Student: The target is a eukaryotic peptidyl-tRNA hydrolase, an enzyme that frees tRNA from unfinished peptides, and the design is a helical minibinder of 63 residues.

Target sequence: MADAGNPNEEMKLVLVVNEELGMTAGKIAAQCSHATLAVYQSLGPNHRAVLRRWESEGQKKIALKCRSATELRQLAAAAKAARLPHFIVEDAGRTQVAAGSCTVIAIGPAPESAVNAVTGALRLL

Starting binder: SEDEEIERENLMYMAAGIFYLLNVKRDLKRAKRLLRMLKKRAKPDNEEMQEYIKMIEEAIAAR

Folding the sequences together gives this model.
Amino acid sequence: MADAGNPNEEMKLVLVVNEELGMTAGKIAAQCSHATLAVYQSLGPNHRAVLRRWESEGQKKIALKCRSATELRQLAAAAKAARLPHFIVEDAGRTQVAAGSCTVIAIGPAPESAVNAVTGALRLL
Amino acid sequence: SEDEEIERENLMYMAAGIFYLLNVKRDLKRAKRLLRMLKKRAKPDNEEMQEYIKMIEEAIAAR
């Protein structure tokens, strides 16, 4: 709904990678692919217009980084509060206290300004 | 009811604004002020919003 009102604004999906885990490039690629597919599969009829625009515009993806699982959890909370599609990936391996299980979050697809309101201070991966 | 749904939406919008102020604008003073307003309006039995308040407080403490 909010996205359908601005034809000049791009749709994008952001992937935020937890740098603390020291994942190899191959694992990062796999985790980001998993996050993208999972959030895509979570979209319902209310997201159809945003999804069609994102797909027709080339499925823009931006990879960013953060420093901890705590930060990933806070990004998930911020995305939920902003009503943005999101999916957080948990590693099946070791988990620590609540913050230790998360590898990547996908946020979007959504209007660039809406995604930036959550992730705009993060640096590129 | 409709009034309860509207208030729930308003509280979520406030929480999103606090995260934006903390994480993107890095404006701790305004974030704390908006958090005080959120805490006054969120009923204790609104478990979801109490969870957001806790997460926001943790984010502030980590600064």

What site does the binder cover?

Tutor: A largely helical patch rich in alanine. Target residues A77, A78, A81, A82 and A117 offer small nonpolar surfaces, alongside polar Q74 and positively charged R73, K80 and R83. Every residue we discuss numbered above 63 is the target's, and the rest are the binder's. All structures and outcomes here are predictions from evaluating modelled interfaces, not measurements.

Student: How does the starting binder meet that patch?

Tutor: Helix 1 lays M12, A16, F19, Y20 and V24 across the alanines. Helix 3 adds Y52 and M55, with Y52 also hydrogen bonding to the backbone of target A81. Salt bridges join binder E9 to R83 and binder E48 to K80.

Student: The first step is F19L, in helix 1. What happens?

Tutor: It is predicted to weaken binding greatly. F19 rests against target A77 and A78, and with leucine the model cannot place the binder reliably. Leucine is still hydrophobic, so the loss suggests that these small alanines are better covered by a broad, flat ring. The starting design stays.

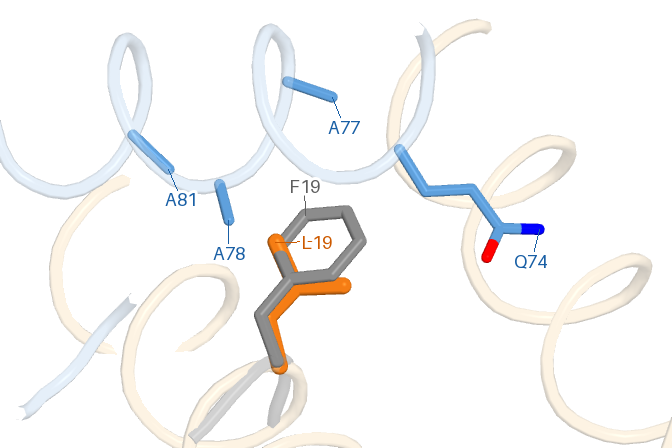
F19L is overlaid on the earlier pose near target A77 and A78, with the old side chain gray, the new one orange and target residues blue. In every panel, a dashed line is a polar contact in that particular model; the text goes by what most predictions agree on, which may be fewer bonds.

Student: What about M12Y, R26G and A59V together?

Tutor: That variant is far less likely to bind, by the model, and is dropped. Beforehand, M12 in helix 1 sits against target A81, loop residue R26 grazes A121, and A59 in helix 3 just reaches Q74. Afterward, no dependable arrangement emerges. Tyrosine might crowd the interface or glycine loosen the loop, but the effects cannot be separated.

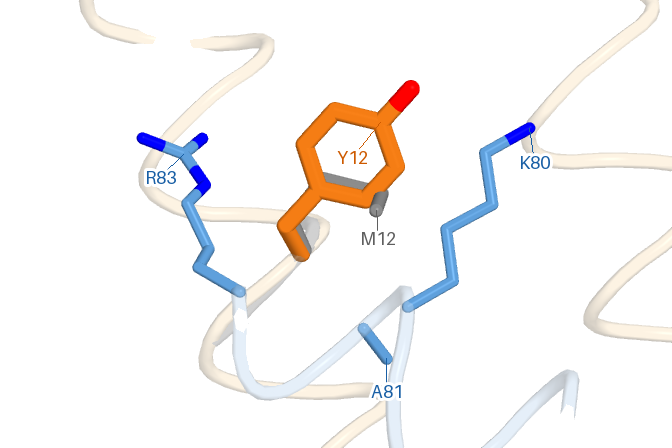
M12Y is overlaid on the earlier pose beside target K80, A81 and R83.

Student: And A59I alone?

Tutor: The modelled interaction gets much stronger, making this the best design so far. Where alanine hardly reaches target Q74, isoleucine packs against it. The larger side chain probably fills a gap beside helix 3, and although glutamine has a polar tip, its carbon stem can suit a nonpolar neighbor.

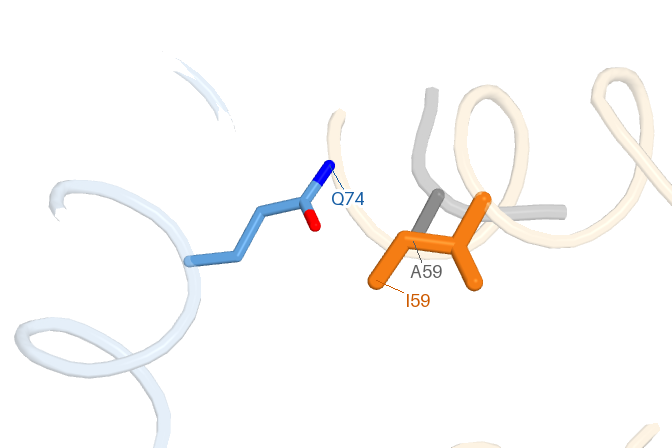
A59I is shown beside target Q74.

Student: With I59 in place, what does I53V do?

Tutor: It is predicted to be tolerated, with essentially no change, and is not carried forward. Neither side chain at this helix 3 position keeps a contact with the target, and the binder seems able to spare one carbon there.

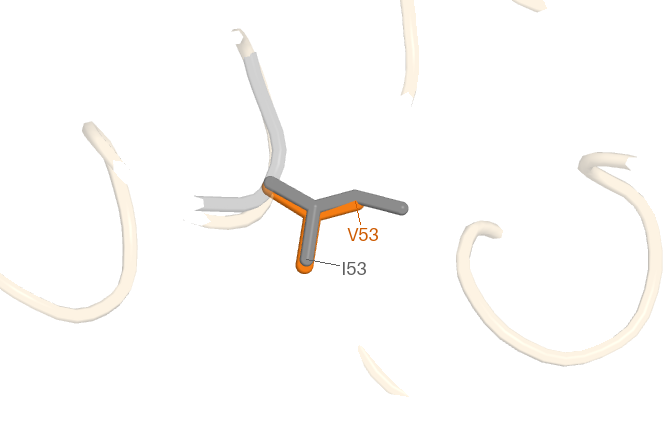
I53V is shown with no target residue near enough to draw.

Student: How do M12L, Y20I and V24F fare, all in helix 1?

Tutor: They are predicted to be very damaging and are discarded. M12 lies against target K80 and A81, Y20 covers A117, and V24 brushes the stretch from N116 to A121. The variant has no trustworthy bound pose. Losing the ring at 20 or forcing one in at 24 could spoil the fit, though no single swap can be blamed.

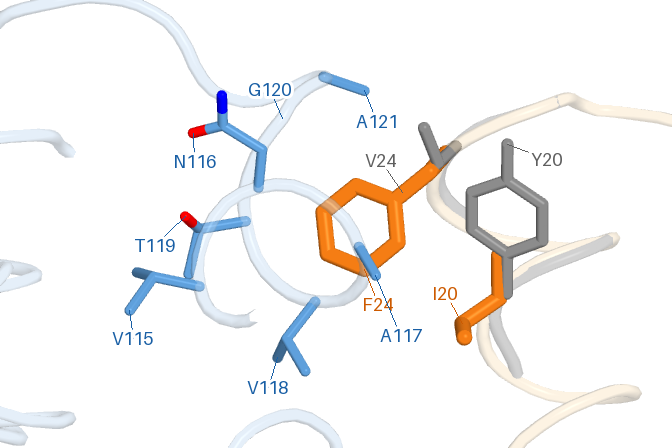
V24F and Y20I are overlaid on the earlier pose along target V115 to A121.

Student: What does F19M give?

Tutor: A much weaker modelled interaction, so F19 stays. The ring's packing on target A77 and A78 gives way to an uncertain placement of the binder. Methionine is long and nonpolar, but its flexible chain may be a poor substitute for a rigid face.

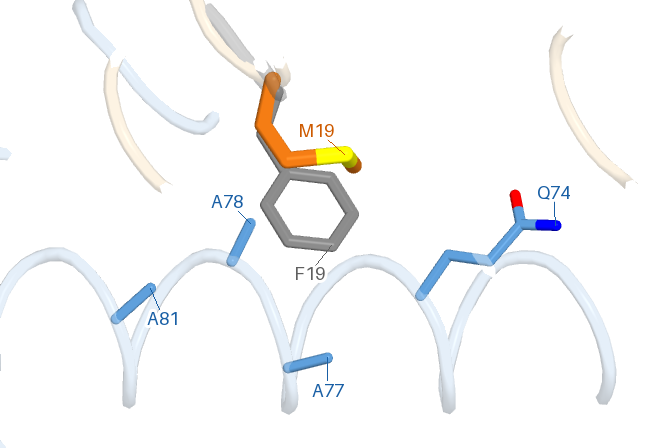
F19M is overlaid on the earlier pose near target Q74, A77, A78 and A81.

Student: And Y13R, in helix 1?

Tutor: It is predicted to strengthen binding and joins the best design so far. Neither tyrosine nor arginine holds a steady contact with the target. Elsewhere, binder Y52 regains the hydrogen bond to the backbone of A81 that it has in the starting design. The benefit may be indirect, since contacts at position 13 do not explain it.

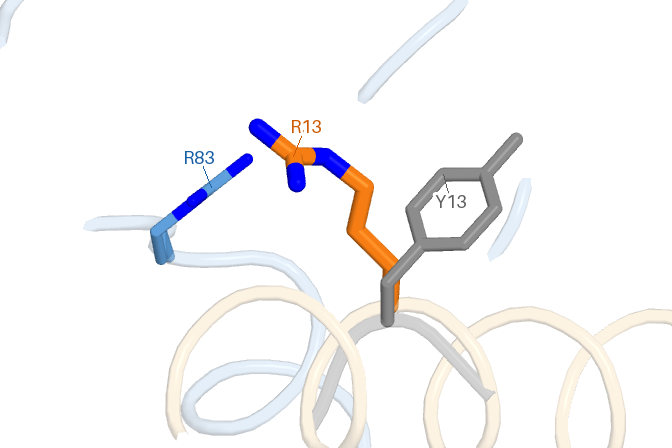
Y13R is shown with target R83.

Student: What happens with Y52F, in helix 3?

Tutor: The model makes binding far less likely, and the swap is rejected. Y52 both packs against target A77 and A81 and hydrogen bonds to their backbone, while the phenylalanine variant finds no convincing pose. Only the hydroxyl is removed, which suggests that those bonds help anchor the ring. Alanine's side chain cannot hydrogen bond, but its small size can leave the backbone within reach.

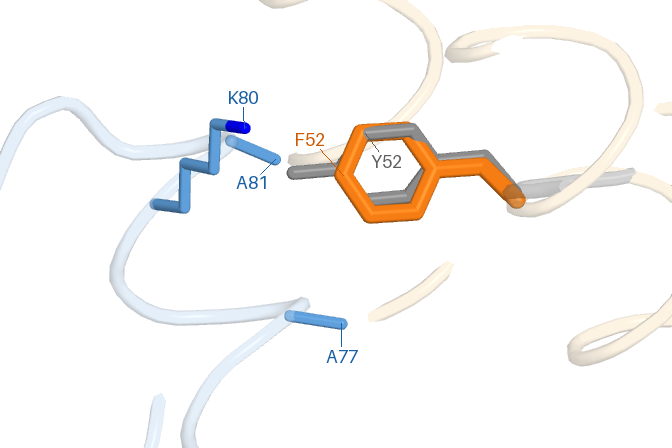
Y52F is overlaid on the earlier pose beside target A77, K80 and A81.

Student: The next step combines R8M and N10R in helix 1 with R30A in helix 2. How does it do?

Tutor: The combination is predicted to be advantageous, and all three swaps are kept. None of these positions has a lasting target contact before or after, and binder Y52 actually loses its hydrogen bond to A81. The contacts do not account for the gain, and no one swap can take the credit.

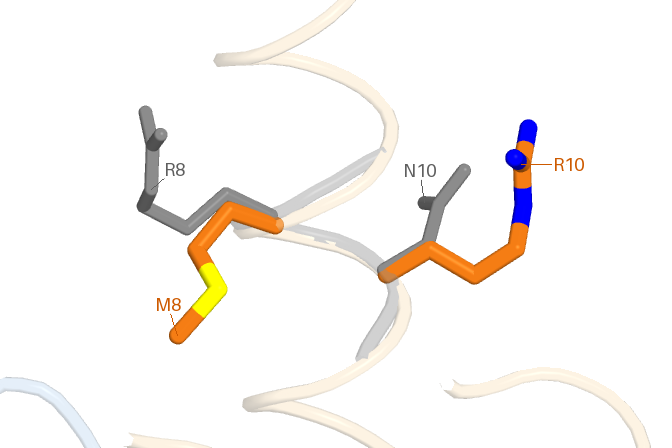
R8M and N10R are shown with no target residue near enough to draw.

Student: On that background, what about V24M?

Tutor: It is predicted to weaken binding sharply, so valine remains. V24, at the end of helix 1, sits on target A117, whereas methionine lies against N116 and G120 instead. A compact, branched side chain may fit A117 in a way that a longer one cannot. Reaching new residues need not mean fitting better.

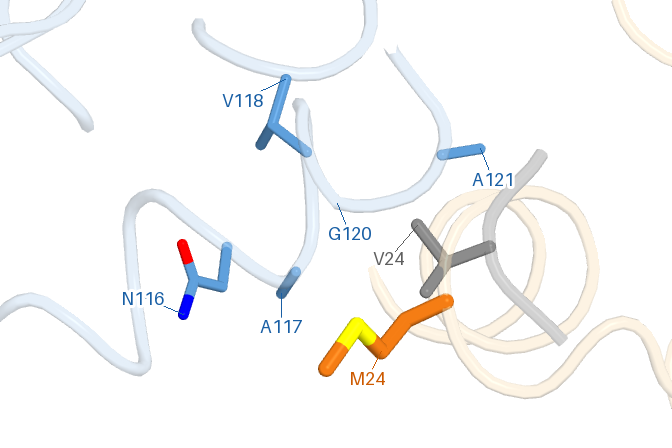
V24M is shown among target N116, A117, V118, G120 and A121.

Student: And I6E, E9D and A15V, all in helix 1?

Tutor: The modelled interaction stays about the same, and the swaps are not adopted. Position 6 has no stable target contact either way. The shorter D9 only grazes target R83, giving up the salt bridge of E9, while V15 packs against A81, which alanine scarcely reaches. Binder Y52 also loses its hydrogen bond to A77 and its packing on A81. Gains and losses may offset each other.

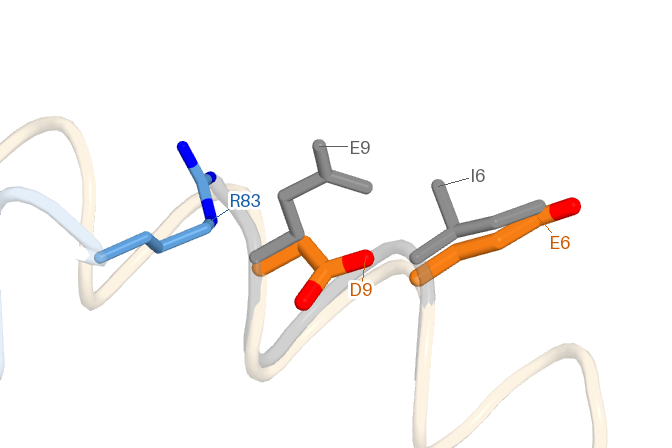
E9D and I6E are shown with target R83.

Student: What is the prediction for F19R?

Tutor: The swap is predicted to be severely damaging and is left behind. With arginine replacing the ring on target A77 and A78, the binder has no reliable placement. Their methyl groups offer nothing to balance a charge, which probably adds to the cost of losing the ring.

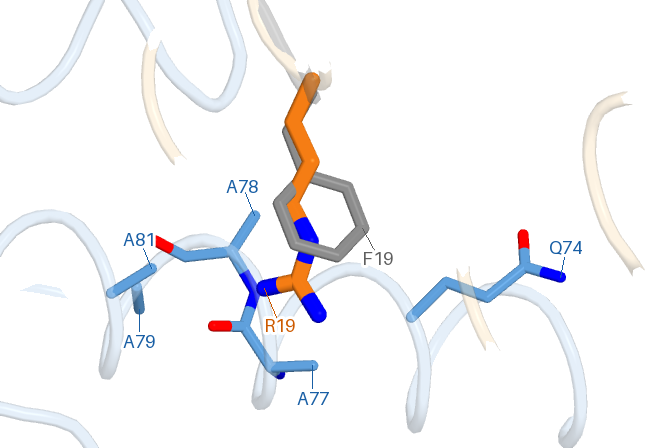
F19R is overlaid on the earlier pose near target Q74, A77, A78 and A81.

Student: And Y52R?

Tutor: The modelled interaction gets far weaker, so Y52 is retained. Tyrosine packs against target A77 and A81 and bonds to the backbone of A77. Arginine keeps no steady contact, and the binder adopts a different pose. Arginine can donate hydrogen bonds too, but apparently lacks the shape for this spot, and nearby target K80 may repel it.

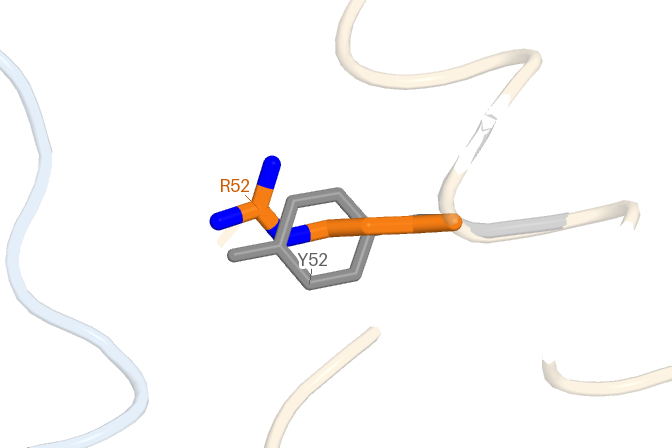
Y52R is shown with the old binder overlaid on the new pose and no target residue near enough to draw.

Student: What do A15Y, E48A and I59T do together?

Tutor: They make the design much less likely to bind, by the model, and none is kept. A15 lightly touches target A81, E48 in helix 3 pairs with K80, and I59 rests on Q74. After the swaps, no clear pose remains. Crowding at 15, the missing charge at 48 and a smaller, more polar residue at 59 are all plausible causes.

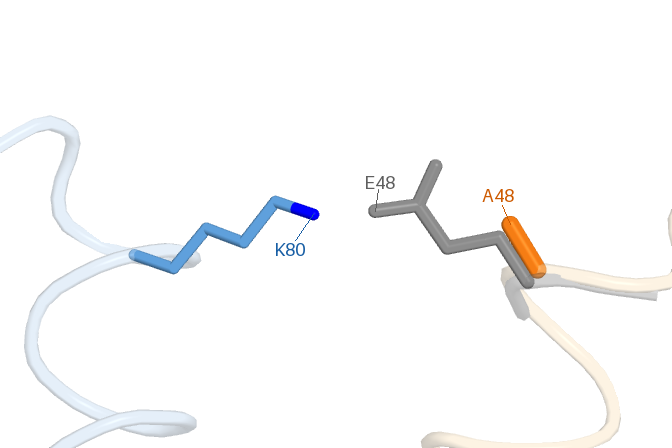
E48A is overlaid on the earlier pose beside target K80.

Student: How does Y52V turn out?

Tutor: It is predicted to weaken binding greatly and is set aside. Valine keeps none of tyrosine's contacts with target A77 and A81, and binder M12 loses its packing on K80. It is probably too short to reach and, like phenylalanine and arginine, it cannot present a hydroxyl on a ring.

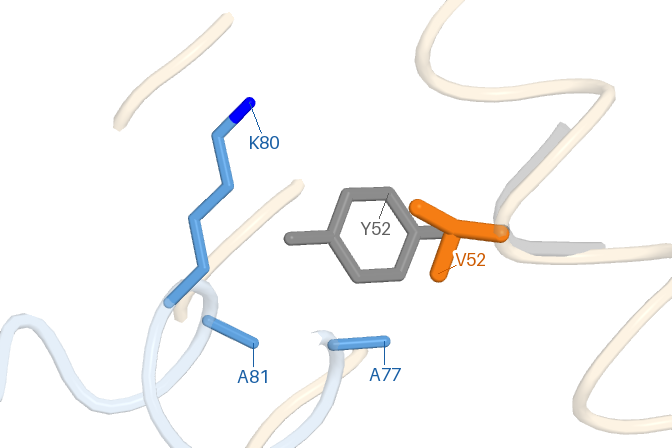
Y52V is shown with target A77, K80 and A81.

Student: What about F19N?

Tutor: Binding becomes far less likely in the model, and F19 stays again. The variant cannot be positioned with confidence. Asparagine is small and polar, so it presumably fails to cover the nonpolar surface of target A77 and A78 as the ring does.

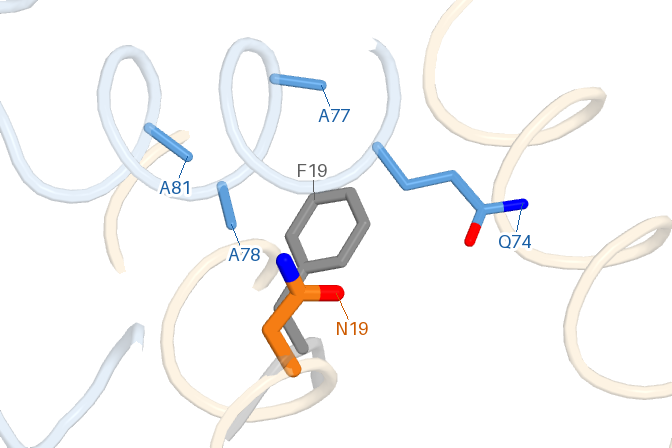
F19N is overlaid on the earlier pose near target Q74, A77, A78 and A81.

Student: And I56L, in helix 3?

Tutor: It is predicted to be highly damaging and is not kept. I56 has no persistent target contact, yet leucine leaves the binder without a credible pose, so the contacts do not explain the result. Moving the side chain's branch point might disturb how the binder's own helices fit together.

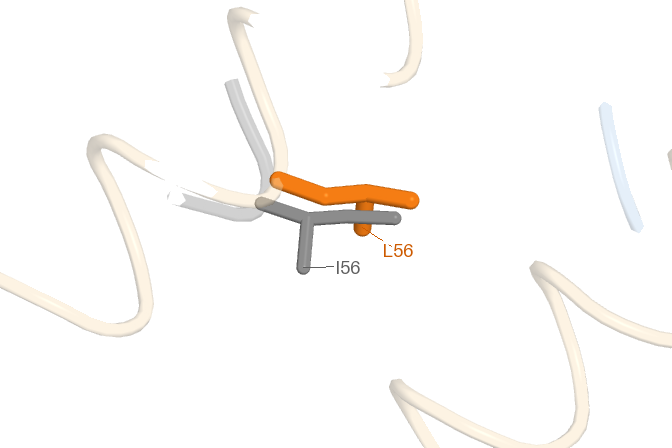
I56L is overlaid on the earlier pose, with no target residue near enough to draw.

Student: What comes of F19A, N23I and E48Y?

Tutor: The modelled interaction gets much weaker, and the set is dropped. F19 covers target A77 and A78, N23 in helix 1 skims A121, and E48 forms a salt bridge with K80. The variant's placement is unresolved. Losing the ring fits the other results at 19, but the accompanying swaps may contribute.

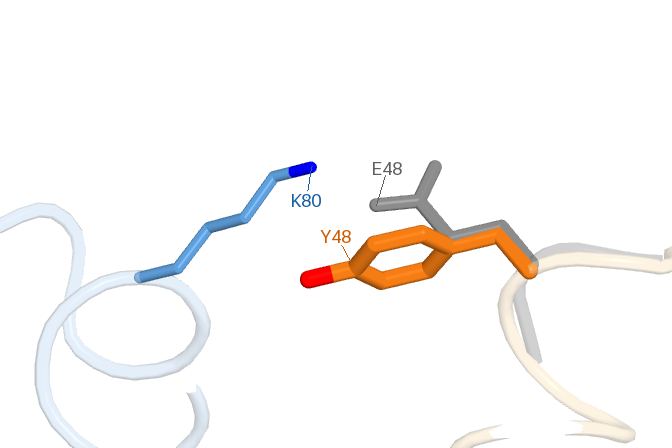
E48Y is overlaid on the earlier pose beside target K80.

Student: Which design is best overall?

Tutor: The one carrying R8M, N10R, Y13R, R30A and A59I. By the model, it is far more likely to bind than the start, and its interface is predicted with confidence.

Final binder: SEDEEIEMERLMRMAAGIFYLLNVKRDLKAAKRLLRMLKKRAKPDNEEMQEYIKMIEEIIAAR

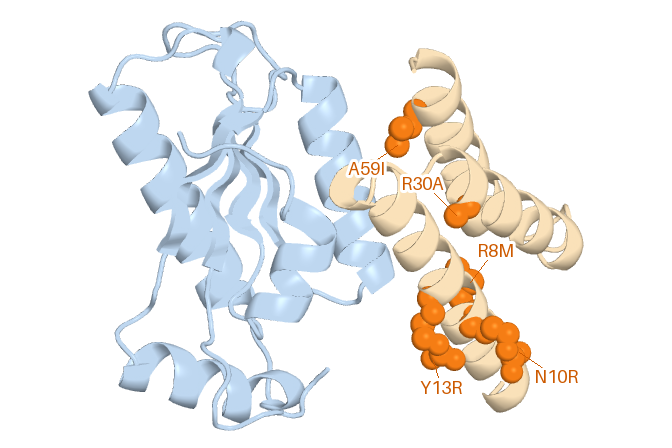
The final complex shows the target in pale blue and the binder in pale orange, with side chains that differ from the start as orange spheres.

Student: So what does this target want from a binder?

Tutor: The predictions favor close nonpolar coverage of its alanines, above all by two binder rings: phenylalanine at 19 over A77 and A78, and tyrosine at 52 over A77 and A81, with its hydroxyl reaching the backbone. They also favor isoleucine at 59 against Q74 and compact valine at 24 against A117.

Binder M12, A16, Y20 and M55 complete the packing, while acidic E9 and E48 meet target R83 and K80, though no step tests these alone. Away from direct contact, the predictions prefer R13 and the combination of M8, R10 and A30. They argue against trading the ring at 19 for an aliphatic, polar or charged side chain, removing the hydroxyl at 52, lengthening 24, or assuming that a conservative swap such as I56L is harmless because it lacks a target contact.